Q: The target is a DUF1272 domain-containing protein from Pseudomonadota: MRTPRPIPSPAQEIPMLALRPGCECCDRDLPPDSTEARICTYECTFCADCVENKLHGICPNCGGELVKRPRRPAAMLARHPASTERIHHPERCRNAA

The starting antibody Fv, with heavy (HC) and light (LC) chains each numbered sequentially, is: VH: QVQLQESGPGLVAPSQSLSITCTVSGFSSIREIDNWVRQPPGKGLEWLGMIINVGKTYYNSALKSRLSISKDNSKSQVFLKMNSLHTDDTARYYCARMTNGKMQYWGQGTTLTVSS VL: DIVLTQSPASLSASVGETVTITCRASGNIDEYLAWYQQKQGKSPQLLVYYASDLEDGVPSRFSGSGSGTQYSLKINSLQPEDFGSYYCQHTYGRQFTFGGGTKLEIK

Computed backbone of the complex, before any changes:
Amino acid sequence: MRTPRPIPSPAQEIPMLALRPGCECCDRDLPPDSTEARICTYECTFCADCVENKLHGICPNCGGELVKRPRRPAAMLARHPASTERIHHPERCRNAA
Amino acid sequence: QVQLQESGPGLVAPSQSLSITCTVSGFSSIREIDNWVRQPPGKGLEWLGMIINVGKTYYNSALKSRLSISKDNSKSQVFLKMNSLHTDDTARYYCARMTNGKMQYWGQGTTLTVSS
Amino acid sequence: DIVLTQSPASLSASVGETVTITCRASGNIDEYLAWYQQKQGKSPQLLVYYASDLEDGVPSRFSGSGSGTQYSLKINSLQPEDFGSYYCQHTYGRQFTFGGGTKLEIK
């Protein structure tokens, strides 16, 4: 059973991509300007190498497609910084398919 | 329990095309990868190709120009087509399903003989 | 494309002996390697996946090991039912290539 997460304040509710900093498979850094980040519809985040070699294009969490993550323009990054939440679940990648 | 069964023509002439059907029954998941593998008499296993989520396919590089894999989810069937057959294509053809990173489910295979 | 080189190609051993079969990859496959047993006239059966994880129902005398490009399957205390052919296979990338096989025969 997971503990409930606190509800963020209205000023912290951002209807935009989190831009998470690491690959959930290999923990490679994926900074907001990286062209190598891939995401599913729930924004689980993986590097291109893991998507091709380990996941075969399938998100191990939802079973959906993985697509190239858009990069946030630098001016908007200053205003809305990328997430620092780092997620690493290598065991889920070996069970992708 | 998952069960796979291949069905094919048995005997085909050189230069013709092969069509083999793999029928899958039992438990199914949207994250499965279906594979085709063949084995010539007295020889080893040769991976032919696979079909992943929404119909994306990958093929053995040496055979890619002659292979086509497709599926019909409504019938739980996976299809292998191979064009321009040679006598060297004589083999037992298997379908196999990968689930949770494990290619644990195999059909019994169907024999193709290519002979004039 | 990653090529798997499996050795030896054939092996004769007696019941009770311990044997090791090796599989070398031409590039890193990050432990995405499986081992299969195939008895004559039968379909392959999965023994080991992810280099060292034993498939359910496989006797504990089988074990897999390795990392990077070097992998092995060890069979302790051979039993009569262990004779047959063995194949490694990787599932890294776009090709799920098999090794050339090892035929294990009774001495």

A: All structures and binding effects here are inferred by computation, not observed.

Q: LC Asp53 forms a salt bridge with target Arg94, and LC Tyr92 rests against target Asn53 and Lys54. What do LC p.Asp53Glu and LC p.Tyr92Gly do together?

A: They bring a large predicted loss, with no reliable binding pose. Glutamate keeps the charge while glycine removes the whole ring, making the latter the likelier cause.

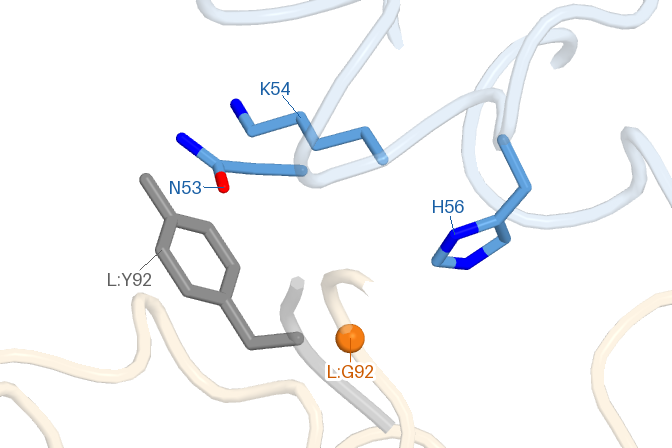
LC p.Tyr92Gly overlaid on the earlier pose near target Asn53, Lys54 and His56, with the old side chain gray, the new orange and the target blue. Dashes in these pictures mark polar contacts in a single prediction; the text goes by what most predictions agree on, which may be fewer bonds.

Q: HC Ile52 contacts target Ile58, and LC Phe96 contacts target His56. What about HC p.Ile52Leu with LC p.Phe96Ile?

A: This mutant badly underperforms in silico, and its placement is uncertain. His56 may need a flat aromatic partner, though leucine's different branching could also matter.

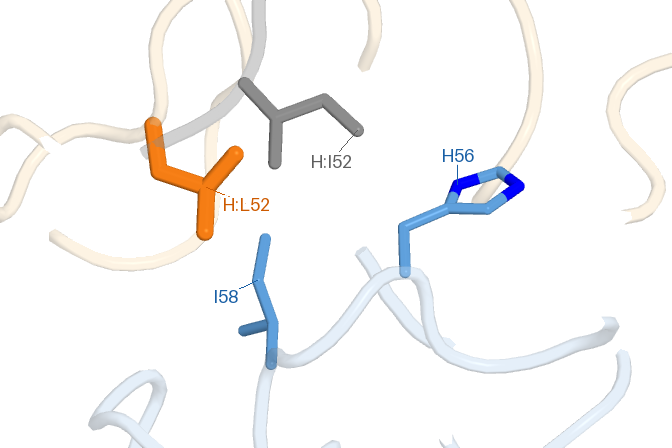
HC p.Ile52Leu near target His56 and Ile58.

Q: How do HC p.Met98Leu, touching target Ala97, and LC p.Asp53Asn, at the Arg94 salt bridge, fare?

A: The prediction is about level. Leucine still meets Ala97, while the bridge and LC Thr91's hydrogen bond to target His56 disappear. That bridge seems dispensable.

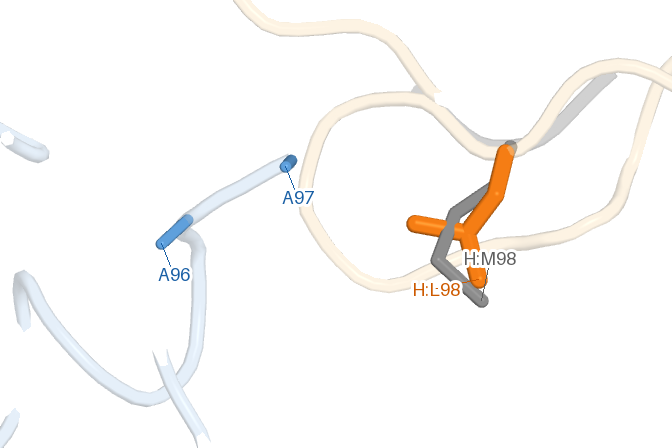
HC p.Met98Leu near target Ala96 and Ala97.

Q: Neither HC Glu32 nor HC Asn53 steadily touches the target. What follows from HC p.Glu32Tyr and HC p.Asn53Thr?

A: A large predicted gain, making this the baseline. Both graze target Ile58, while HC Arg31 gains hydrogen bonds to the target backbone at Asn95 and Ala96. The benefit may be indirect, through a better-seated CDR-H1 loop.

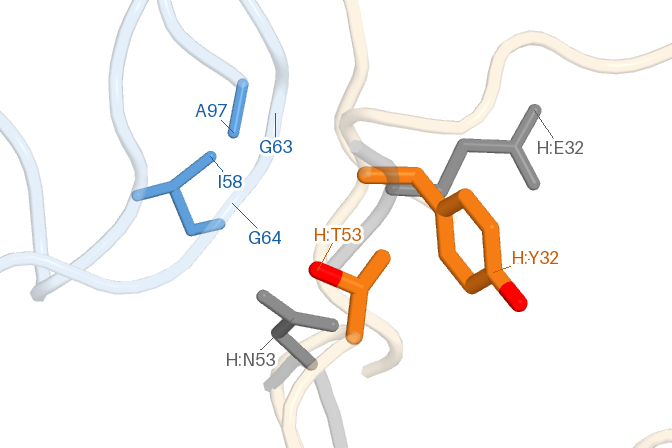
HC p.Asn53Thr and HC p.Glu32Tyr near target Ile58, Gly63, Gly64 and Ala97.

Q: HC Met98 touches target Ala97, and LC Thr91's backbone bonds to target His56. What about HC p.Met98Trp with LC p.Thr91His?

A: The mutant underperforms by a wide margin in silico. Both contacts survive, but HC Arg31 loses its new hydrogen bonds. The added bulk may shift the fit.

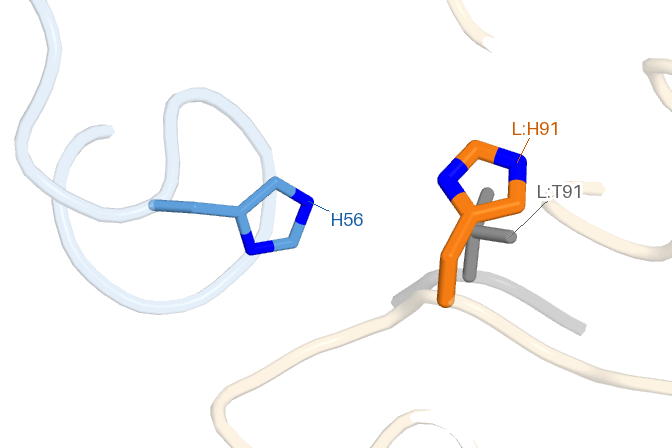
LC p.Thr91His beside target His56.

Q: What of HC p.Ile52Thr, against target Ile58, with LC p.Tyr92Lys, against target Asn53 and Lys54?

A: The predicted loss is large. Threonine keeps its contact, but lysine retains only Asn53, and LC Asp30 loses its salt bridge to target Lys54. Repulsion between the lysines is a plausible cause.

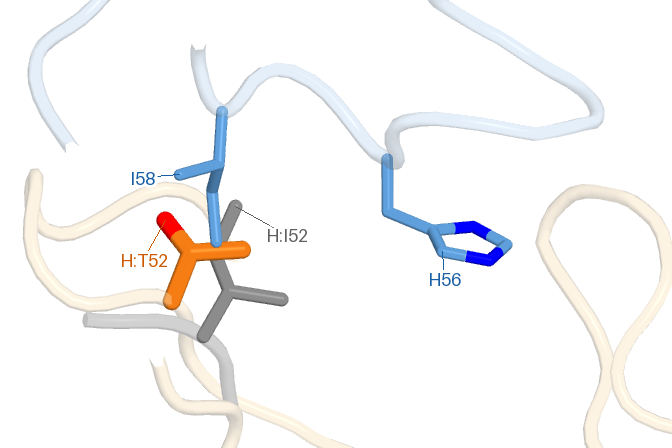
HC p.Ile52Thr near target His56 and Ile58.

Q: HC Thr53 brushes target Ile58 and Gly63, and HC Gly101 shares a backbone hydrogen bond with target Ala97. What about HC p.Thr53Tyr and HC p.Gly101Leu?

A: Little changes in silico. Tyrosine finds no steady partner, while leucine keeps the bond and reaches target Arg94 and Asn95. HC Arg31 loses its bonds to target Asn95 and Ala96, perhaps offsetting that.

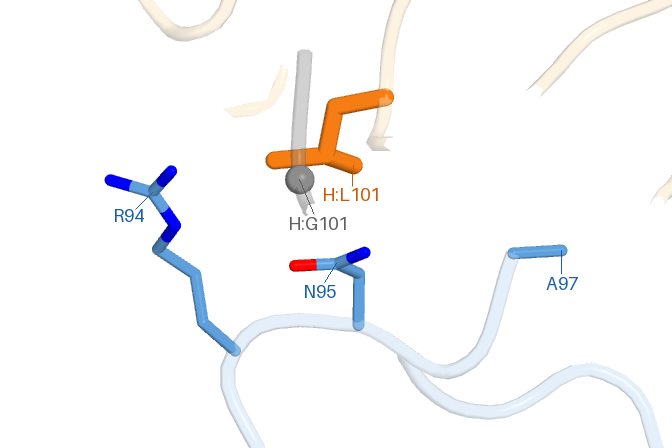
HC p.Gly101Leu near target Arg94, Asn95 and Ala97.

Q: And restoring that lightly touching position through HC p.Thr53Asn, alongside LC p.Arg94Lys at a salt bridge with target Glu52?

A: The predicted result is a tie. Asparagine bonds to the backbone of target Gly63, and lysine preserves the bridge. This hints that the earlier gain owes more to HC Tyr32.

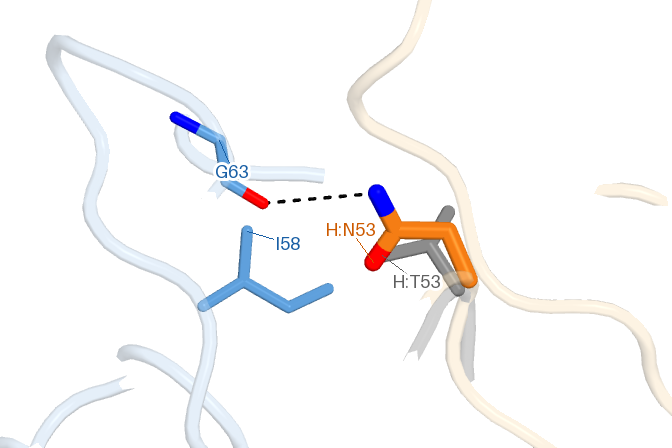
HC p.Thr53Asn near target Ile58 and Gly63.

Q: HC Arg31 spans target Ile58, Pro60, Gly63, Asn95 and Ala96, and HC Ile52 meets Ile58. How do HC p.Arg31Tyr and HC p.Ile52Ser compare?

A: They roughly match the baseline in silico. Tyrosine bonds to the backbone of target Asn61 and lies against Cys62 and Gly63. Serine still touches Ile58, and HC Tyr58 reaches target His56. New contacts may compensate for the old.

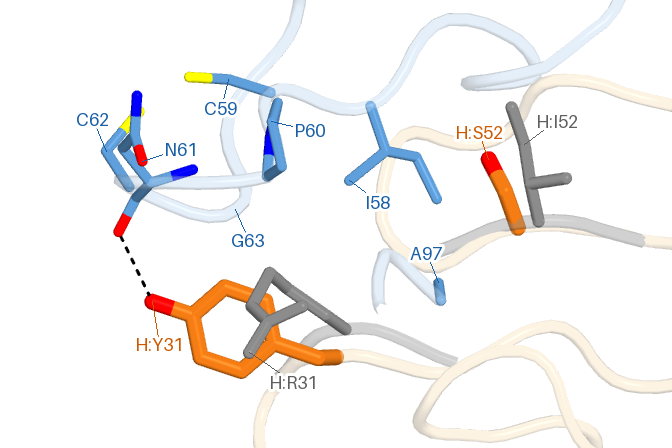
HC p.Arg31Tyr and HC p.Ile52Ser near target Ile58, Pro60, Asn61, Cys62 and Gly63.

Q: HC Ile52 and, lightly, HC Thr53 both touch target Ile58. What do HC p.Ile52Ala and HC p.Thr53Ser do?

A: This mutant outperforms in silico and becomes the baseline. Both still touch Ile58, joined by HC Val54, while HC Tyr58 meets target His56 and bonds to the backbone of Glu52. Smaller side chains probably let CDR-H2 settle closer.

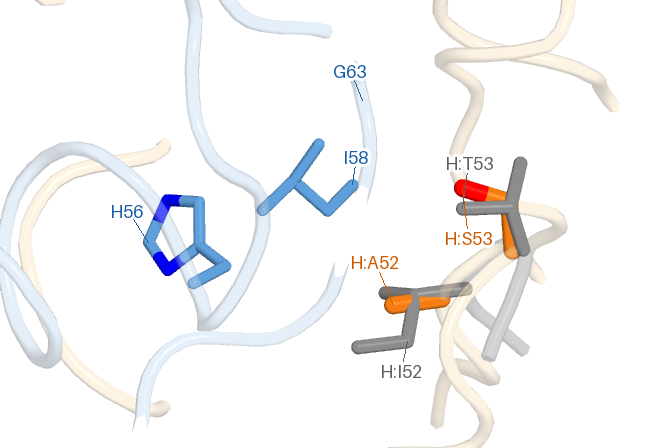
HC p.Ile52Ala and HC p.Thr53Ser near target His56, Ile58 and Gly63.

Q: HC Tyr32 skims target Ile58 and Ala97, and HC Lys56 pairs with target Glu52. What about HC p.Tyr32Phe with HC p.Lys56Arg?

A: Neither gain nor loss is predicted. Phenylalanine makes the same light contacts, so the hydroxyl looks unnecessary. Arginine trades the salt bridge for contact with target His56 and Gly57.

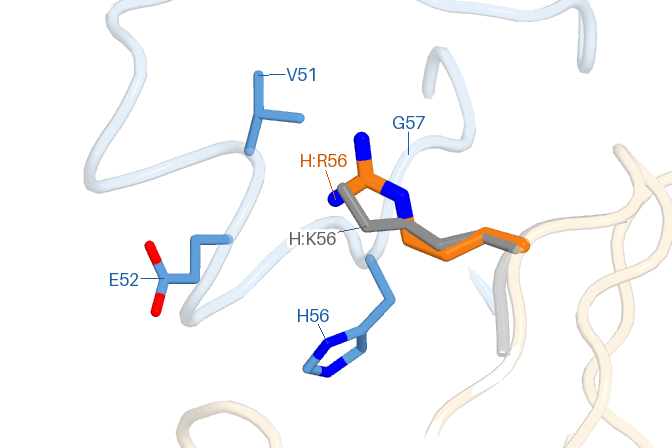
HC p.Lys56Arg near target Glu52, His56 and Gly57.

Q: Suppose HC p.Lys56Leu alters that Glu52 partner, with LC p.Thr91Ser at the backbone bond to target His56?

A: The mutant holds even in silico. Leucine lies against His56, apparently making up for the bridge. Serine keeps the bond, which needs no particular side chain.

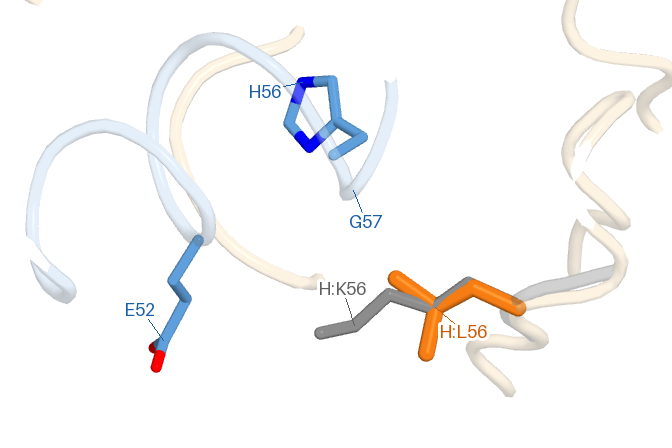
HC p.Lys56Leu near target Glu52, His56 and Gly57.

Q: HC Asn100 grazes target Asn95 and Ala97, and LC Tyr32 contacts target Lys54 and Arg94. What comes of HC p.Asn100Thr and LC p.Tyr32Asp?

A: A predicted loss. Threonine makes a backbone bond with Ala97 and aspartate bridges to Lys54, but the ring's packing is gone and HC Arg31 releases target Ala96. An added charge pair may not replace a broad aromatic surface.

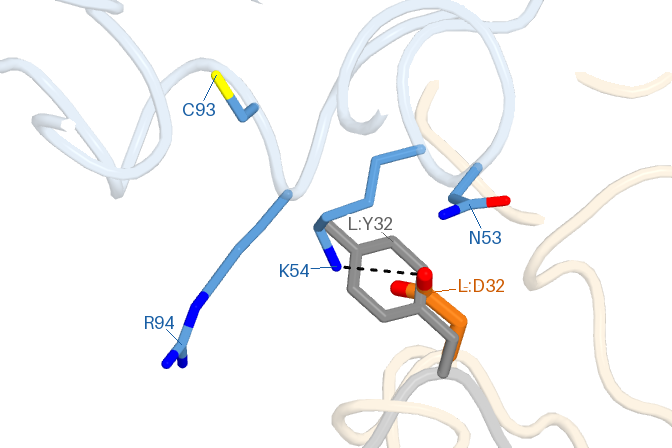
LC p.Tyr32Asp near target Lys54 and Arg94.

Q: HC Tyr58 engages target His56 and the Glu52 backbone, and LC Asp53 pairs with target Arg94. How about HC p.Tyr58His with LC p.Asp53Glu?

A: The prediction is essentially unchanged. Histidine hydrogen-bonds to Glu52, and glutamate keeps the bridge. That tolerance further implicates removing LC Tyr92 in the first mutant's loss.

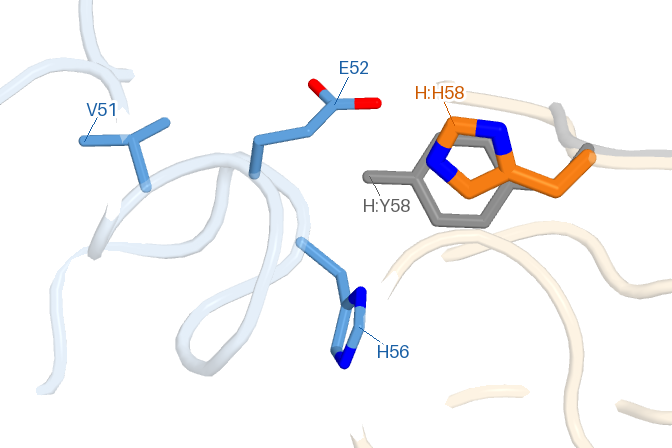
HC p.Tyr58His near target Glu52 and His56.

Q: What about HC p.Asn100His, lightly touching target Asn95 and Ala97, with LC p.Arg94Ser, at the bridge to target Glu52?

A: It draws level in silico. Histidine keeps the light contacts, serine only brushes Glu52, and HC Tyr58 loses its bond there. The contacts do not explain why this costs so little.

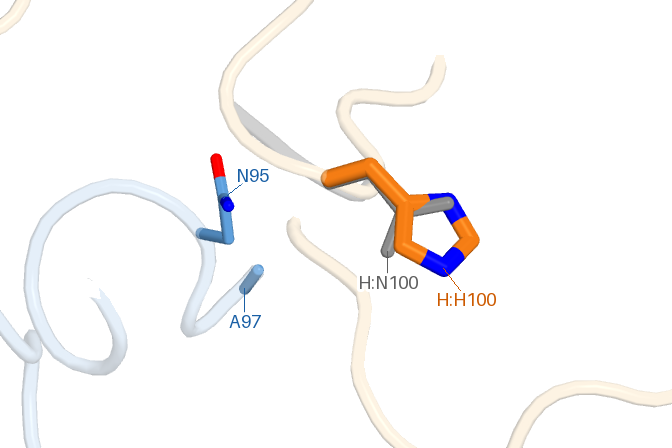
HC p.Asn100His near target Asn95 and Ala97.

Q: Which design comes out best?

A: The one carrying HC p.Glu32Tyr, HC p.Ile52Ala and HC p.Asn53Ser, a large predicted gain over the start: VH: QVQLQESGPGLVAPSQSLSITCTVSGFSSIRYIDNWVRQPPGKGLEWLGMIASVGKTYYNSALKSRLSISKDNSKSQVFLKMNSLHTDDTARYYCARMTNGKMQYWGQGTTLTVSS VL: DIVLTQSPASLSASVGETVTITCRASGNIDEYLAWYQQKQGKSPQLLVYYASDLEDGVPSRFSGSGSGTQYSLKINSLQPEDFGSYYCQHTYGRQFTFGGGTKLEIK

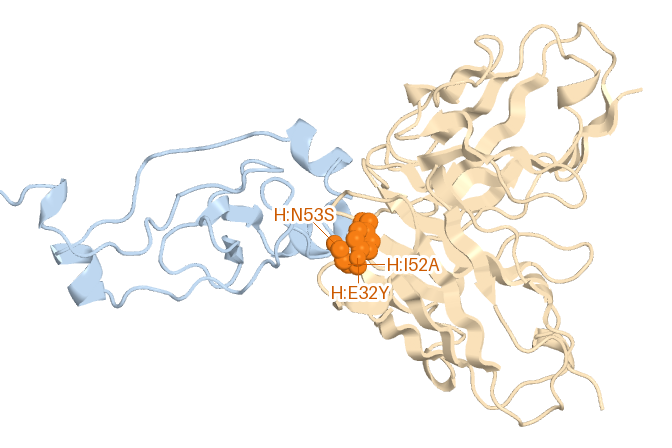
The final complex, with the target pale blue, the binder pale orange and changed side chains as orange spheres.

Q: What does this target want from a binder?

A: The predictions favor small residues at HC 52 and 53, beside target Ile58, and an aromatic ring at HC 32. HC Arg31 links the target's Ile58 loop to its tail, though tyrosine appears tolerated. HC 101 holds target Ala97 through its backbone.

They also favor keeping LC Tyr32 and Tyr92 against target Lys54, and LC Phe96 against target His56. Individual salt bridges from HC 56, LC 53 and LC 94 seem negotiable.

Avoid stripping those LC rings, putting positive charge at LC 92, or enlarging HC 98 and LC 91 together. Since every change comes paired, these single-position preferences remain inferences.